Target, an HPt domain-containing protein from Spirochaetaceae: MNHYTQRFERFVARFSGHEEVVARMAGLFLQDAPRRLDEIDSGYRERDWERVITAAHSLVNIAGTMQAFEAAEQARKLEAAVRARAYAEIPQLSSCLQSDLQQALQVVHSYSEASV

Starting nanobody, numbered sequentially along its chain: QVQLQESGGGSVQAGGSLRLSCVASGSITSINLMDWYRQAPGKQRELVAGITSSGNTEYGDFVKGRFTISRDNAKNTVYLQMDSLKPEDTAVYYCAAWISTSAGIIIAYWGHGTQVTVSS

Predicted complex (target, then binder):
Amino acid sequence: MNHYTQRFERFVARFSGHEEVVARMAGLFLQDAPRRLDEIDSGYRERDWERVITAAHSLVNIAGTMQAFEAAEQARKLEAAVRARAYAEIPQLSSCLQSDLQQALQVVHSYSEASV
Amino acid sequence: QVQLQESGGGSVQAGGSLRLSCVASGSITSINLMDWYRQAPGKQRELVAGITSSGNTEYGDFVKGRFTISRDNAKNTVYLQMDSLKPEDTAVYYCAAWISTSAGIIIAYWGHGTQVTVSS
Repeated sequence: MNHYTQRFERFVARFSGHEEVVARMAGLFLQDAPRRLDEIDSGYRERDWERVITAAHSLVNIAGTMQAFEAAEQARKLEAAVRARAYAEIPQLSSCLQSDLQQALQVVHSYSEASV
Repeated sequence: QVQLQESGGGSVQAGGSLRLSCVASGSITSINLMDWYRQAPGKQRELVAGITSSGNTEYGDFVKGRFTISRDNAKNTVYLQMDSLKPEDTAVYYCAAWISTSAGIIIAYWGHGTQVTVSS
């Protein structure tokens, strides 16, 4: 499935003549999104729920900026689950978030390597 | 912080019109892009219309000339004129803006959404 690839390509096309704007957004996404995923994993292992909430909230914003709506939705669900103390849901929600976010990261990374 | 507030949603009969407005307020350095998205239950969020700071517009394929986006840069406001509304247009409509922050990064901000309901 390549829903994100098509959405991202259409989004990028809207910045024709302003490619620097997309490059800045892509750079931030590639740098920060993996870091927040790591914070969710370590926060969960340490039962540091505030760290998990903060990282998930940050990912909602980061993913939404890059049109990664599926990842943003999973991050929002993960944040809500932690706030509701629904800890049994967290492993599955984290797995879905990681999968959706890695798909978006791969697409954005390929775009950044092809741009000159 | 930045806040986006939608207004103008509501219920209309098929063939009717609505005008949506969205005002961006707060600590805004510049607004790169302002968009309207919509999401119906069980569906993915989709672009309805977008407008750049220079006035270039984009529309979702389903719009087919029925909607018009416009922008008042002085008021940080975007409008969506929706004409010839169909029941299929029933959704929550979200305003979004890609805004440069004081830290020099670009972030998308989203409104809470406004319900549009079109009765047959």

All structures and binding effects here are computed predictions, not measurements.

## Variant 1

What happens when the nanobody receives p.Ile51Lys in CDR2, with p.Trp98Phe and p.Gly104Ala in CDR3?

Result: Predicted affinity rises, and this becomes the working design. Binder residue 98 gives up a hydrogen bond to the backbone of target Thr65, but now lies against target Met25 and Thr65 as well as Phe11. Lys51 makes no lasting contact, and Ala104, like the glycine, only grazes target Arg24. No single swap can be credited.

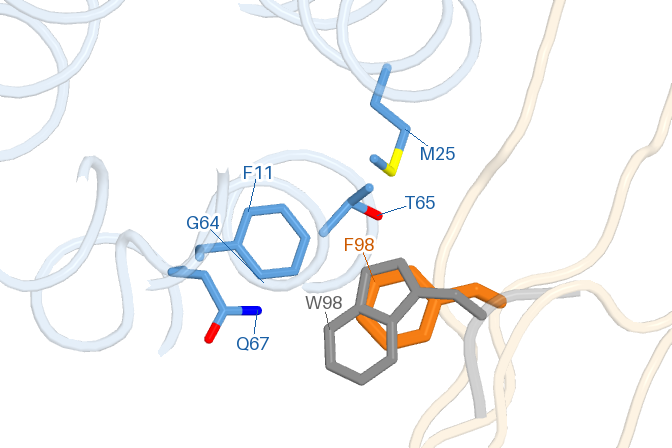
Close-up of p.Trp98Phe near target Phe11, Met25 and Thr65, with the old side chain gray, the new one orange and target residues blue. These views use one predicted model apiece and draw its polar contacts as dashes; the text follows the consensus of the predictions, so the two can differ.

## Variant 2

How does CDR3 respond to p.Ala103Leu, p.Ala104Gly and p.Ala108Val?

Result: Predicted affinity falls sharply, and no reliable complex emerges. Binder Ala108 had rested against target Thr65 and hydrogen-bonded to it through the backbone. A branched valine may crowd that close approach.

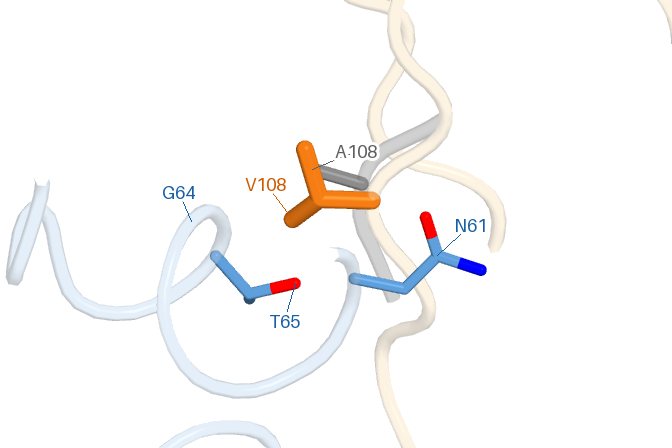
p.Ala108Val laid onto the earlier pose, with target Asn61, Gly64 and Thr65.

## Variant 3

What follows from p.Ser30Arg in CDR1, p.Thr57Ile in CDR2 and p.Phe98Tyr in CDR3?

Result: The calculation disfavors the variant. Binder Tyr98 keeps the phenylalanine's contacts and adds hydrogen bonds to target Gln67 and the Thr65 backbone, while positions 30 and 57 stay off the target. Framework Trp110 loses touch with target Gly64, but the contacts do not clearly explain the decline.

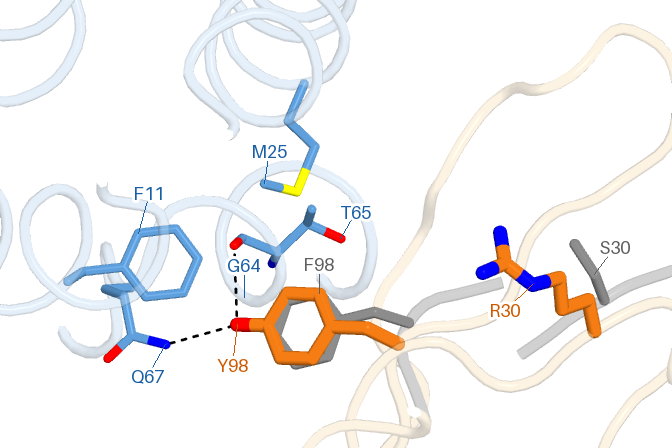
p.Phe98Tyr and p.Ser30Arg, shown with target Phe11, Thr65 and Gln67.

## Variant 4

Can CDR3 take p.Ala104Glu, p.Ile106Glu and p.Ile107Pro?

Result: The set is predicted to be severely damaging, leaving no trustworthy pose. Binder Ile106 had covered target Val21, Arg24 and Met25, and Ile107 had met target Asn61 and Ile62. Glutamate probably suits that largely nonpolar surface poorly, and proline may distort the loop.

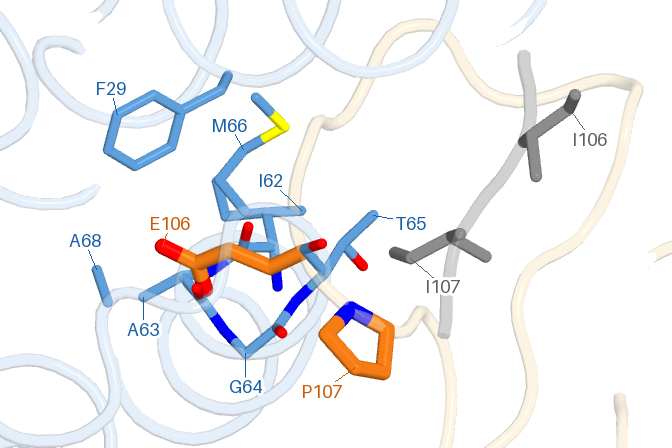
p.Ile106Glu and p.Ile107Pro laid onto the earlier pose, with target Ile62, Thr65 and Met66.

## Variant 5

What do p.Lys51Ile and p.Thr52Ser in CDR2 do alongside p.Ala104Gly in CDR3?

Result: They are expected to reduce affinity greatly, and the binder's placement becomes uncertain. Of the replaced residues, only Ala104 reached the target, brushing Arg24, so lost contacts explain little. An effect on loop shape is possible.

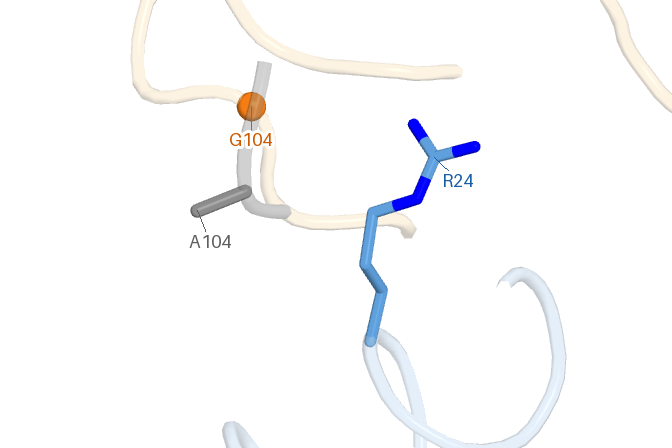
p.Ala104Gly laid onto the earlier pose, with target Arg24.

## Variant 6

How does p.Thr52Ser in CDR2 fare with p.Phe98Trp and p.Ile107Gly in CDR3?

Result: The calculation favors this variant, which becomes the working design. Binder Trp98 spans target Phe11 and Phe15 and regains the hydrogen bond to the Thr65 backbone, which phenylalanine cannot donate. Gly107 gives up target Asn61 and Ile62, and Ser52 skims target Arg14. Binder Asn32 and Leu33 gain contacts with target Phe15 and Phe11, respectively. A better fit around these rings may outweigh the lost salt bridge from binder Glu58 to target Arg14.

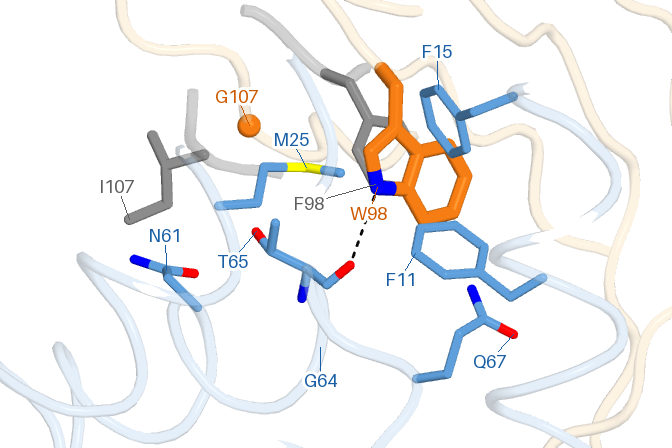
p.Phe98Trp and p.Ile107Gly, shown with target Phe11, Phe15 and Thr65.

## Variant 7

What is the effect of p.Leu33Trp in CDR1 with p.Lys51Glu and p.Ser52Gln in CDR2?

Result: Predicted affinity falls. Binder Trp33 keeps target Arg14 and Phe15 but misses Phe11, suggesting that the larger ring fits less well than leucine. Glu51 loses a faint contact with target Arg14, and Gln52 keeps one. Binder Glu58 recovers its salt bridge, evidently without compensating.

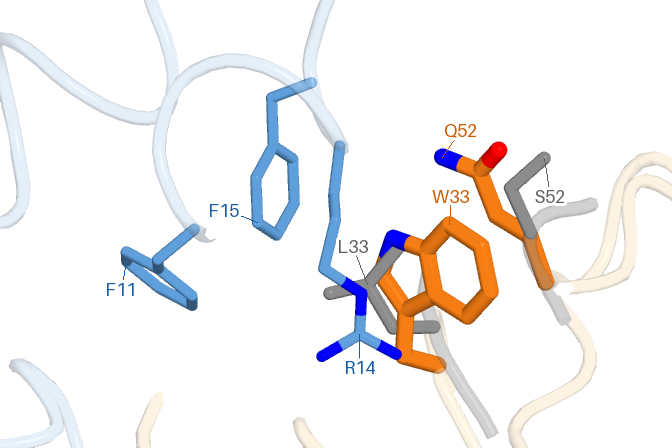
p.Leu33Trp and p.Ser52Gln, shown with target Phe11, Arg14 and Phe15.

## Variant 8

What comes of p.Thr29Ser in CDR1, p.Lys51Ile in CDR2 and p.Trp98Phe in CDR3?

Result: The calculation strongly disfavors them and finds no dependable pose. Binder Thr29 had no stable contact, but Trp98 had a hydrogen bond that phenylalanine cannot make. Phe98 was part of an earlier gain, however, so removing Lys51, as in variant 5, may also matter.

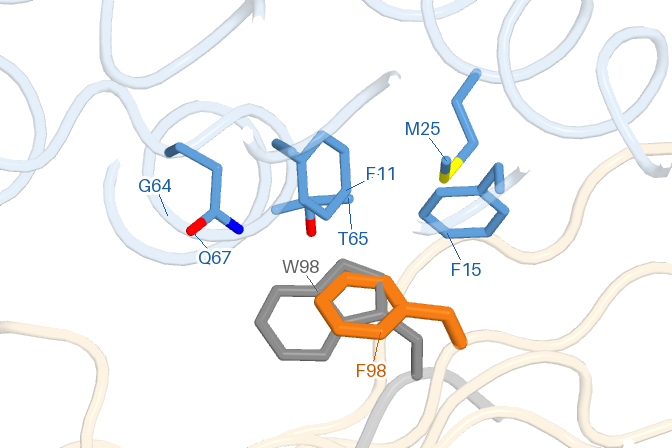
p.Trp98Phe, shown with target Phe11, Phe15 and Thr65.

## Variant 9

Where do p.Trp98Arg, p.Ala103Arg and p.Ala108Val, all in CDR3, lead?

Result: Predicted affinity drops steeply, with no credible binding arrangement. Arg98 would put a charge where the binder's tryptophan met target Phe11 and Phe15, and Val108 may again crowd target Thr65. Binder position 103 had no persistent contact to lose.

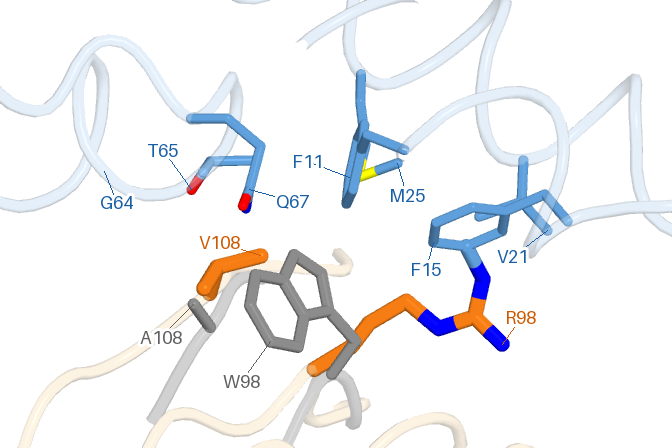
p.Trp98Arg and p.Ala108Val, shown with target Phe11, Phe15 and Thr65.

## Variant 10

How does the design handle p.Leu33Arg in CDR1 with p.Ile105Leu and p.Ile106Thr in CDR3?

Result: A large reduction in affinity is expected. Binder Arg33 leaves target Phe11 and Phe15 and brings its positive charge close to target Arg14, whose salt bridge with binder Asp35 disappears. Leu105 no longer reaches target Leu28, and Thr106 loses target Val21 and Met25. Repulsion and lost hydrophobic contact probably both contribute.

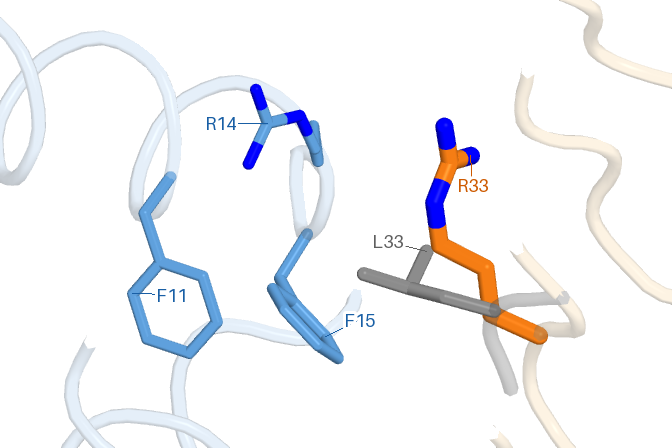
p.Leu33Arg, shown with target Phe11, Arg14 and Phe15.

## Variant 11

What happens with p.Asn32Ile in CDR1 plus p.Ser52Lys and p.Glu58Gln in CDR2?

Result: The swaps are predicted to be damaging. Binder Ile32 adds target Val21 to its Phe15 contact, and Lys52 and Gln58 both hydrogen-bond to target Arg14. However, binder Glu58's salt bridge to target Arg10 is gone, and Leu33 slips off target Phe11. Extra positive charge may be unwelcome beside these arginines.

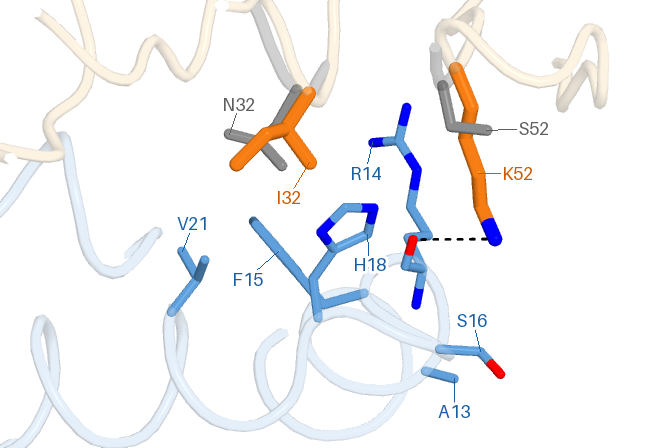
p.Asn32Ile and p.Ser52Lys, shown with target Arg14, Phe15 and Val21.

## Variant 12

What do three aromatics bring: p.Asn32Trp in CDR1, and p.Ile106Phe and p.Ala108Tyr in CDR3?

Result: Predicted affinity falls a long way. Binder Trp32 extends to target His18 and Val21, and Phe106 adds target Arg24. Tyr108 meets target Gly64, Gln67 and Phe69, but loses both the close fit and the backbone hydrogen bond to Thr65. That anchor may be worth more than the added surface.

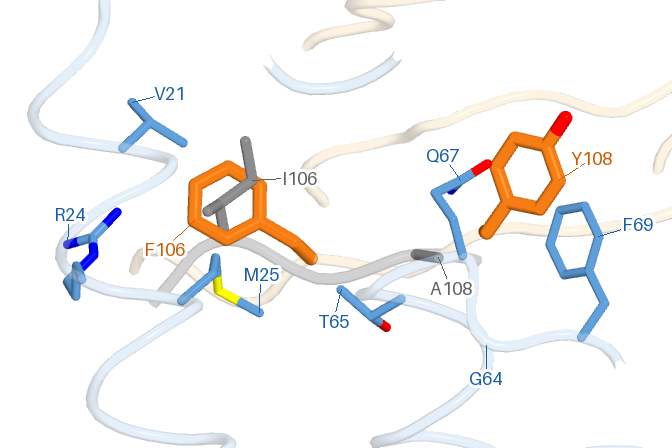
p.Ile106Phe and p.Ala108Tyr, shown with target Val21, Met25, Thr65 and Phe69.

## Variant 13

How do p.Leu33Arg in CDR1, p.Ser52Phe in CDR2 and p.Ile106Ala in CDR3 combine?

Result: The variant is heavily disfavored by the calculation, and no convincing complex forms. Arginine at 33 could again repel target Arg14, which binder Ser52 had only skirted. Alanine at 106 is probably too short to cover target Val21 and Met25.

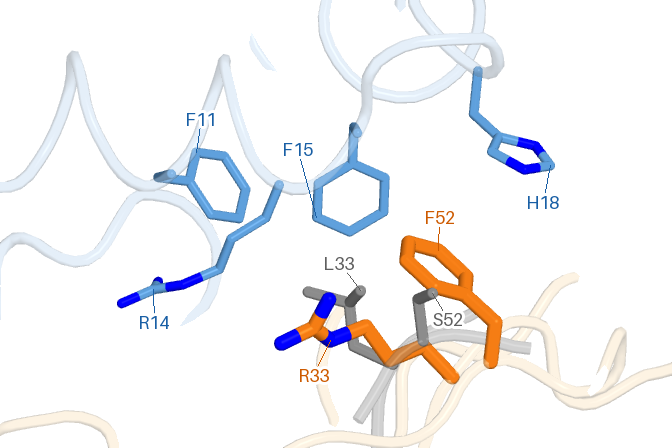
p.Leu33Arg and p.Ser52Phe, shown with target Phe11, Arg14 and Phe15.

## Variant 14

What follows from p.Asn32Tyr in CDR1 with p.Ser52Asp and p.Tyr59Glu in CDR2?

Result: These swaps are expected to enhance affinity and enter the working design. Binder Tyr32 reaches beyond target Phe15 to His18 and Val21. Asp52 stays in marginal contact with target Arg14, while Glu59 loses the tyrosine's faint touch on target Arg10. The broader ring and added negative charge near the arginines may both help, though neither acid forms a salt bridge.

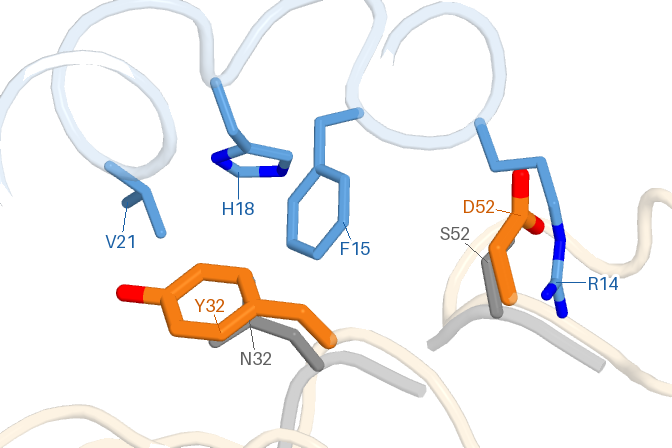
p.Asn32Tyr and p.Ser52Asp, shown with target Arg14, Phe15, His18 and Val21.

## Variant 15

What if CDR3 takes p.Trp98Phe, p.Ala104Gly and p.Gly107Ile?

Result: Predicted affinity declines. Binder Phe98 loses target Phe15, Met25 and the hydrogen bond to Thr65. Gly104 lacks the backbone hydrogen bond that Ala104 now makes to target Arg24, and Ile107 only grazes target Thr65. Binder Tyr32 and Leu33 also lose contacts, suggesting that CDR3 helps to seat CDR1.

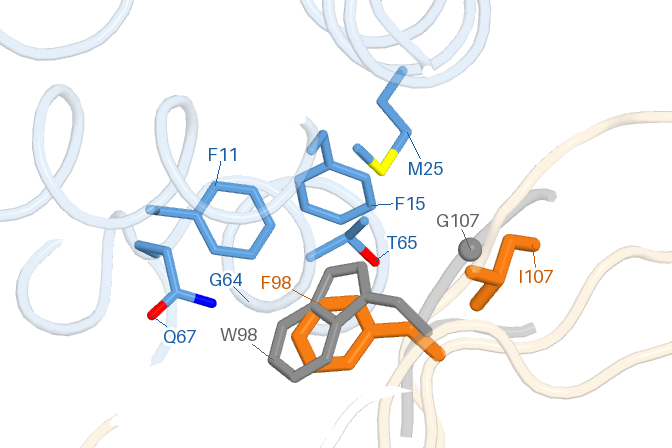
p.Trp98Phe and p.Gly107Ile, shown with target Phe11, Phe15, Met25 and Thr65.

## Variant 16

How does p.Tyr32Asn in CDR1 fare with p.Trp98Phe and p.Ala108Val in CDR3?

Result: The combination is predicted to be very damaging, and its pose is unresolved. It shrinks two binder rings that met target Phe15 and enlarges the residue against target Thr65. Any of these could be responsible.

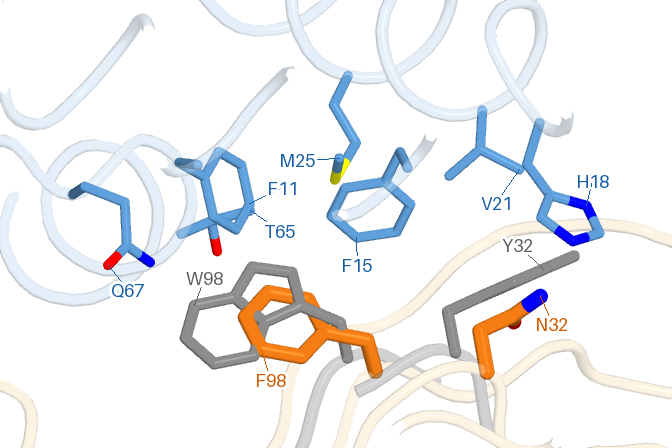
p.Trp98Phe and p.Tyr32Asn, shown with target Phe15, His18 and Thr65.

## Variant 17

What about p.Leu33Ile and p.Asp35Trp in CDR1, with p.Gly107Asn in CDR3?

Result: Predicted affinity plunges, and the binder has no well-defined position. Tryptophan cannot replace binder Asp35's salt bridge to target Arg14, a plausible cause. Isoleucine may also fit target Phe11 and Phe15 less well than leucine, whereas binder Gly107 had little contact to lose.

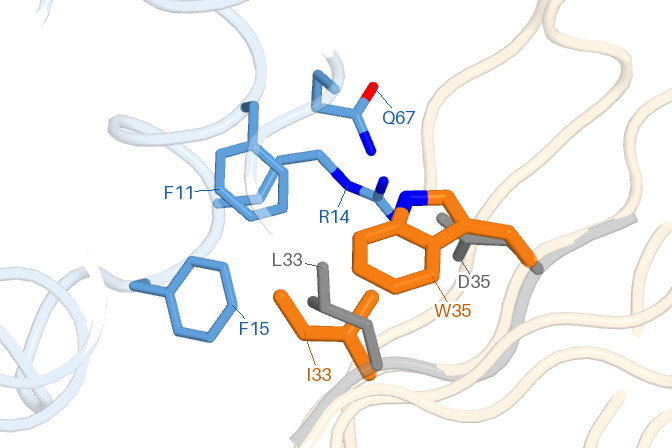
p.Leu33Ile and p.Asp35Trp laid onto the earlier pose, with target Phe11, Arg14 and Phe15.

## Variant 18

What results from p.Tyr32Gln and p.Leu33Asn in CDR1, with p.Ala104Phe in CDR3?

Result: The calculation disfavors them by a wide margin. Binder Gln32 loses target Val21, while Asn33 loses target Phe11 and only brushes Arg14 and Phe15. Phe104 forfeits the backbone hydrogen bond to target Arg24. Polar amides seem poor substitutes on this hydrophobic patch.

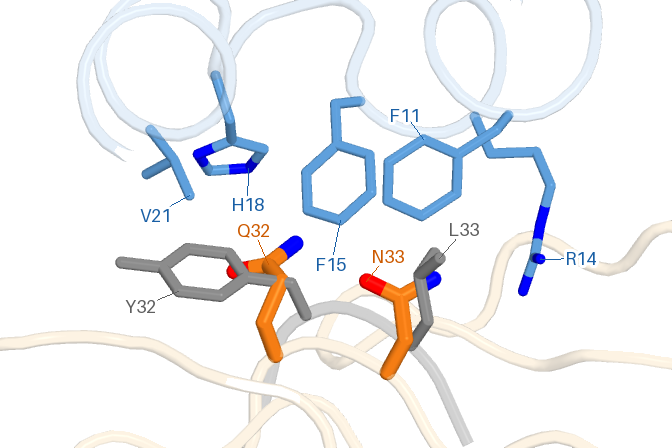
p.Tyr32Gln and p.Leu33Asn, shown with target Phe11, Phe15 and Val21.

## Variant 19

How do p.Tyr32Ala in CDR1, p.Asp52Gly in CDR2 and p.Ile106Thr in CDR3 perform?

Result: They are expected to reduce affinity substantially. Binder Ala32 retains only a trace of contact with target Phe15, and Gly52 leaves target Arg14. Thr106 keeps target Val21 and Met25 but loses Arg24. The smaller side chains probably cover too little of the target.

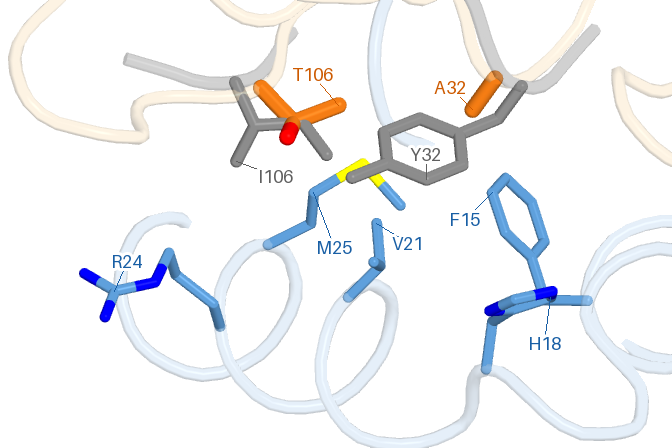
p.Ile106Thr and p.Tyr32Ala, shown with target Phe15, Val21, Arg24 and Met25.

## What the target wants

The best design is variant 14, with a confidently modelled interface and a predicted affinity far above the start. It carries p.Asn32Tyr, p.Ile51Lys, p.Thr52Asp, p.Tyr59Glu, p.Gly104Ala and p.Ile107Gly.

Final sequence: QVQLQESGGGSVQAGGSLRLSCVASGSITSIYLMDWYRQAPGKQRELVAGKDSSGNTEEGDFVKGRFTISRDNAKNTVYLQMDSLKPEDTAVYYCAAWISTSAAIIGAYWGHGTQVTVSS

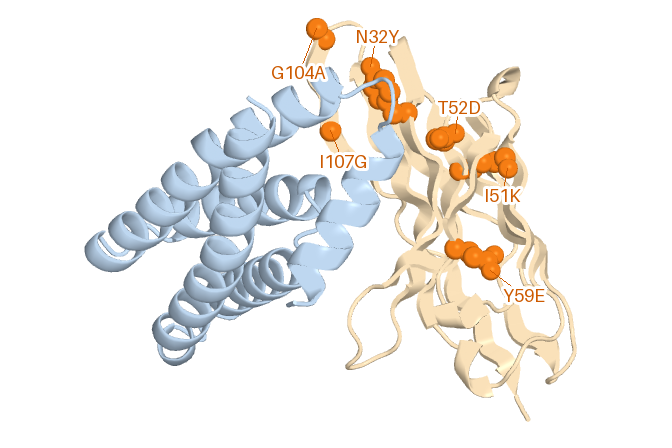
The whole final complex, with the target pale blue, the binder pale orange and side chains that differ from the start as orange spheres.

Because swaps always came in groups, each position's role is inferred. The predictions favor hydrophobic cover for target Phe11, Phe15, Val21 and Met25, supplied by the binder's aromatic Tyr32, aliphatic Leu33 and Ile106, and Trp98, which also hydrogen-bonds to the target Thr65 backbone. They favor small alanines at binder positions 104 and 108, whose backbones bond to target Arg24 and Thr65.

Near target Arg10 and Arg14, the predictions favor acidic side chains, notably the salt-bridging binder Asp35, although Lys51 is worth keeping for reasons the contacts leave unclear. Framework Tyr37, Gln44 and Trp110 complete the interface around target Phe69.

The predictions argue against positive charge at binder positions 33 and 52, polar or smaller side chains at 33 and 106, and added bulk at 108, even when it brings new contacts.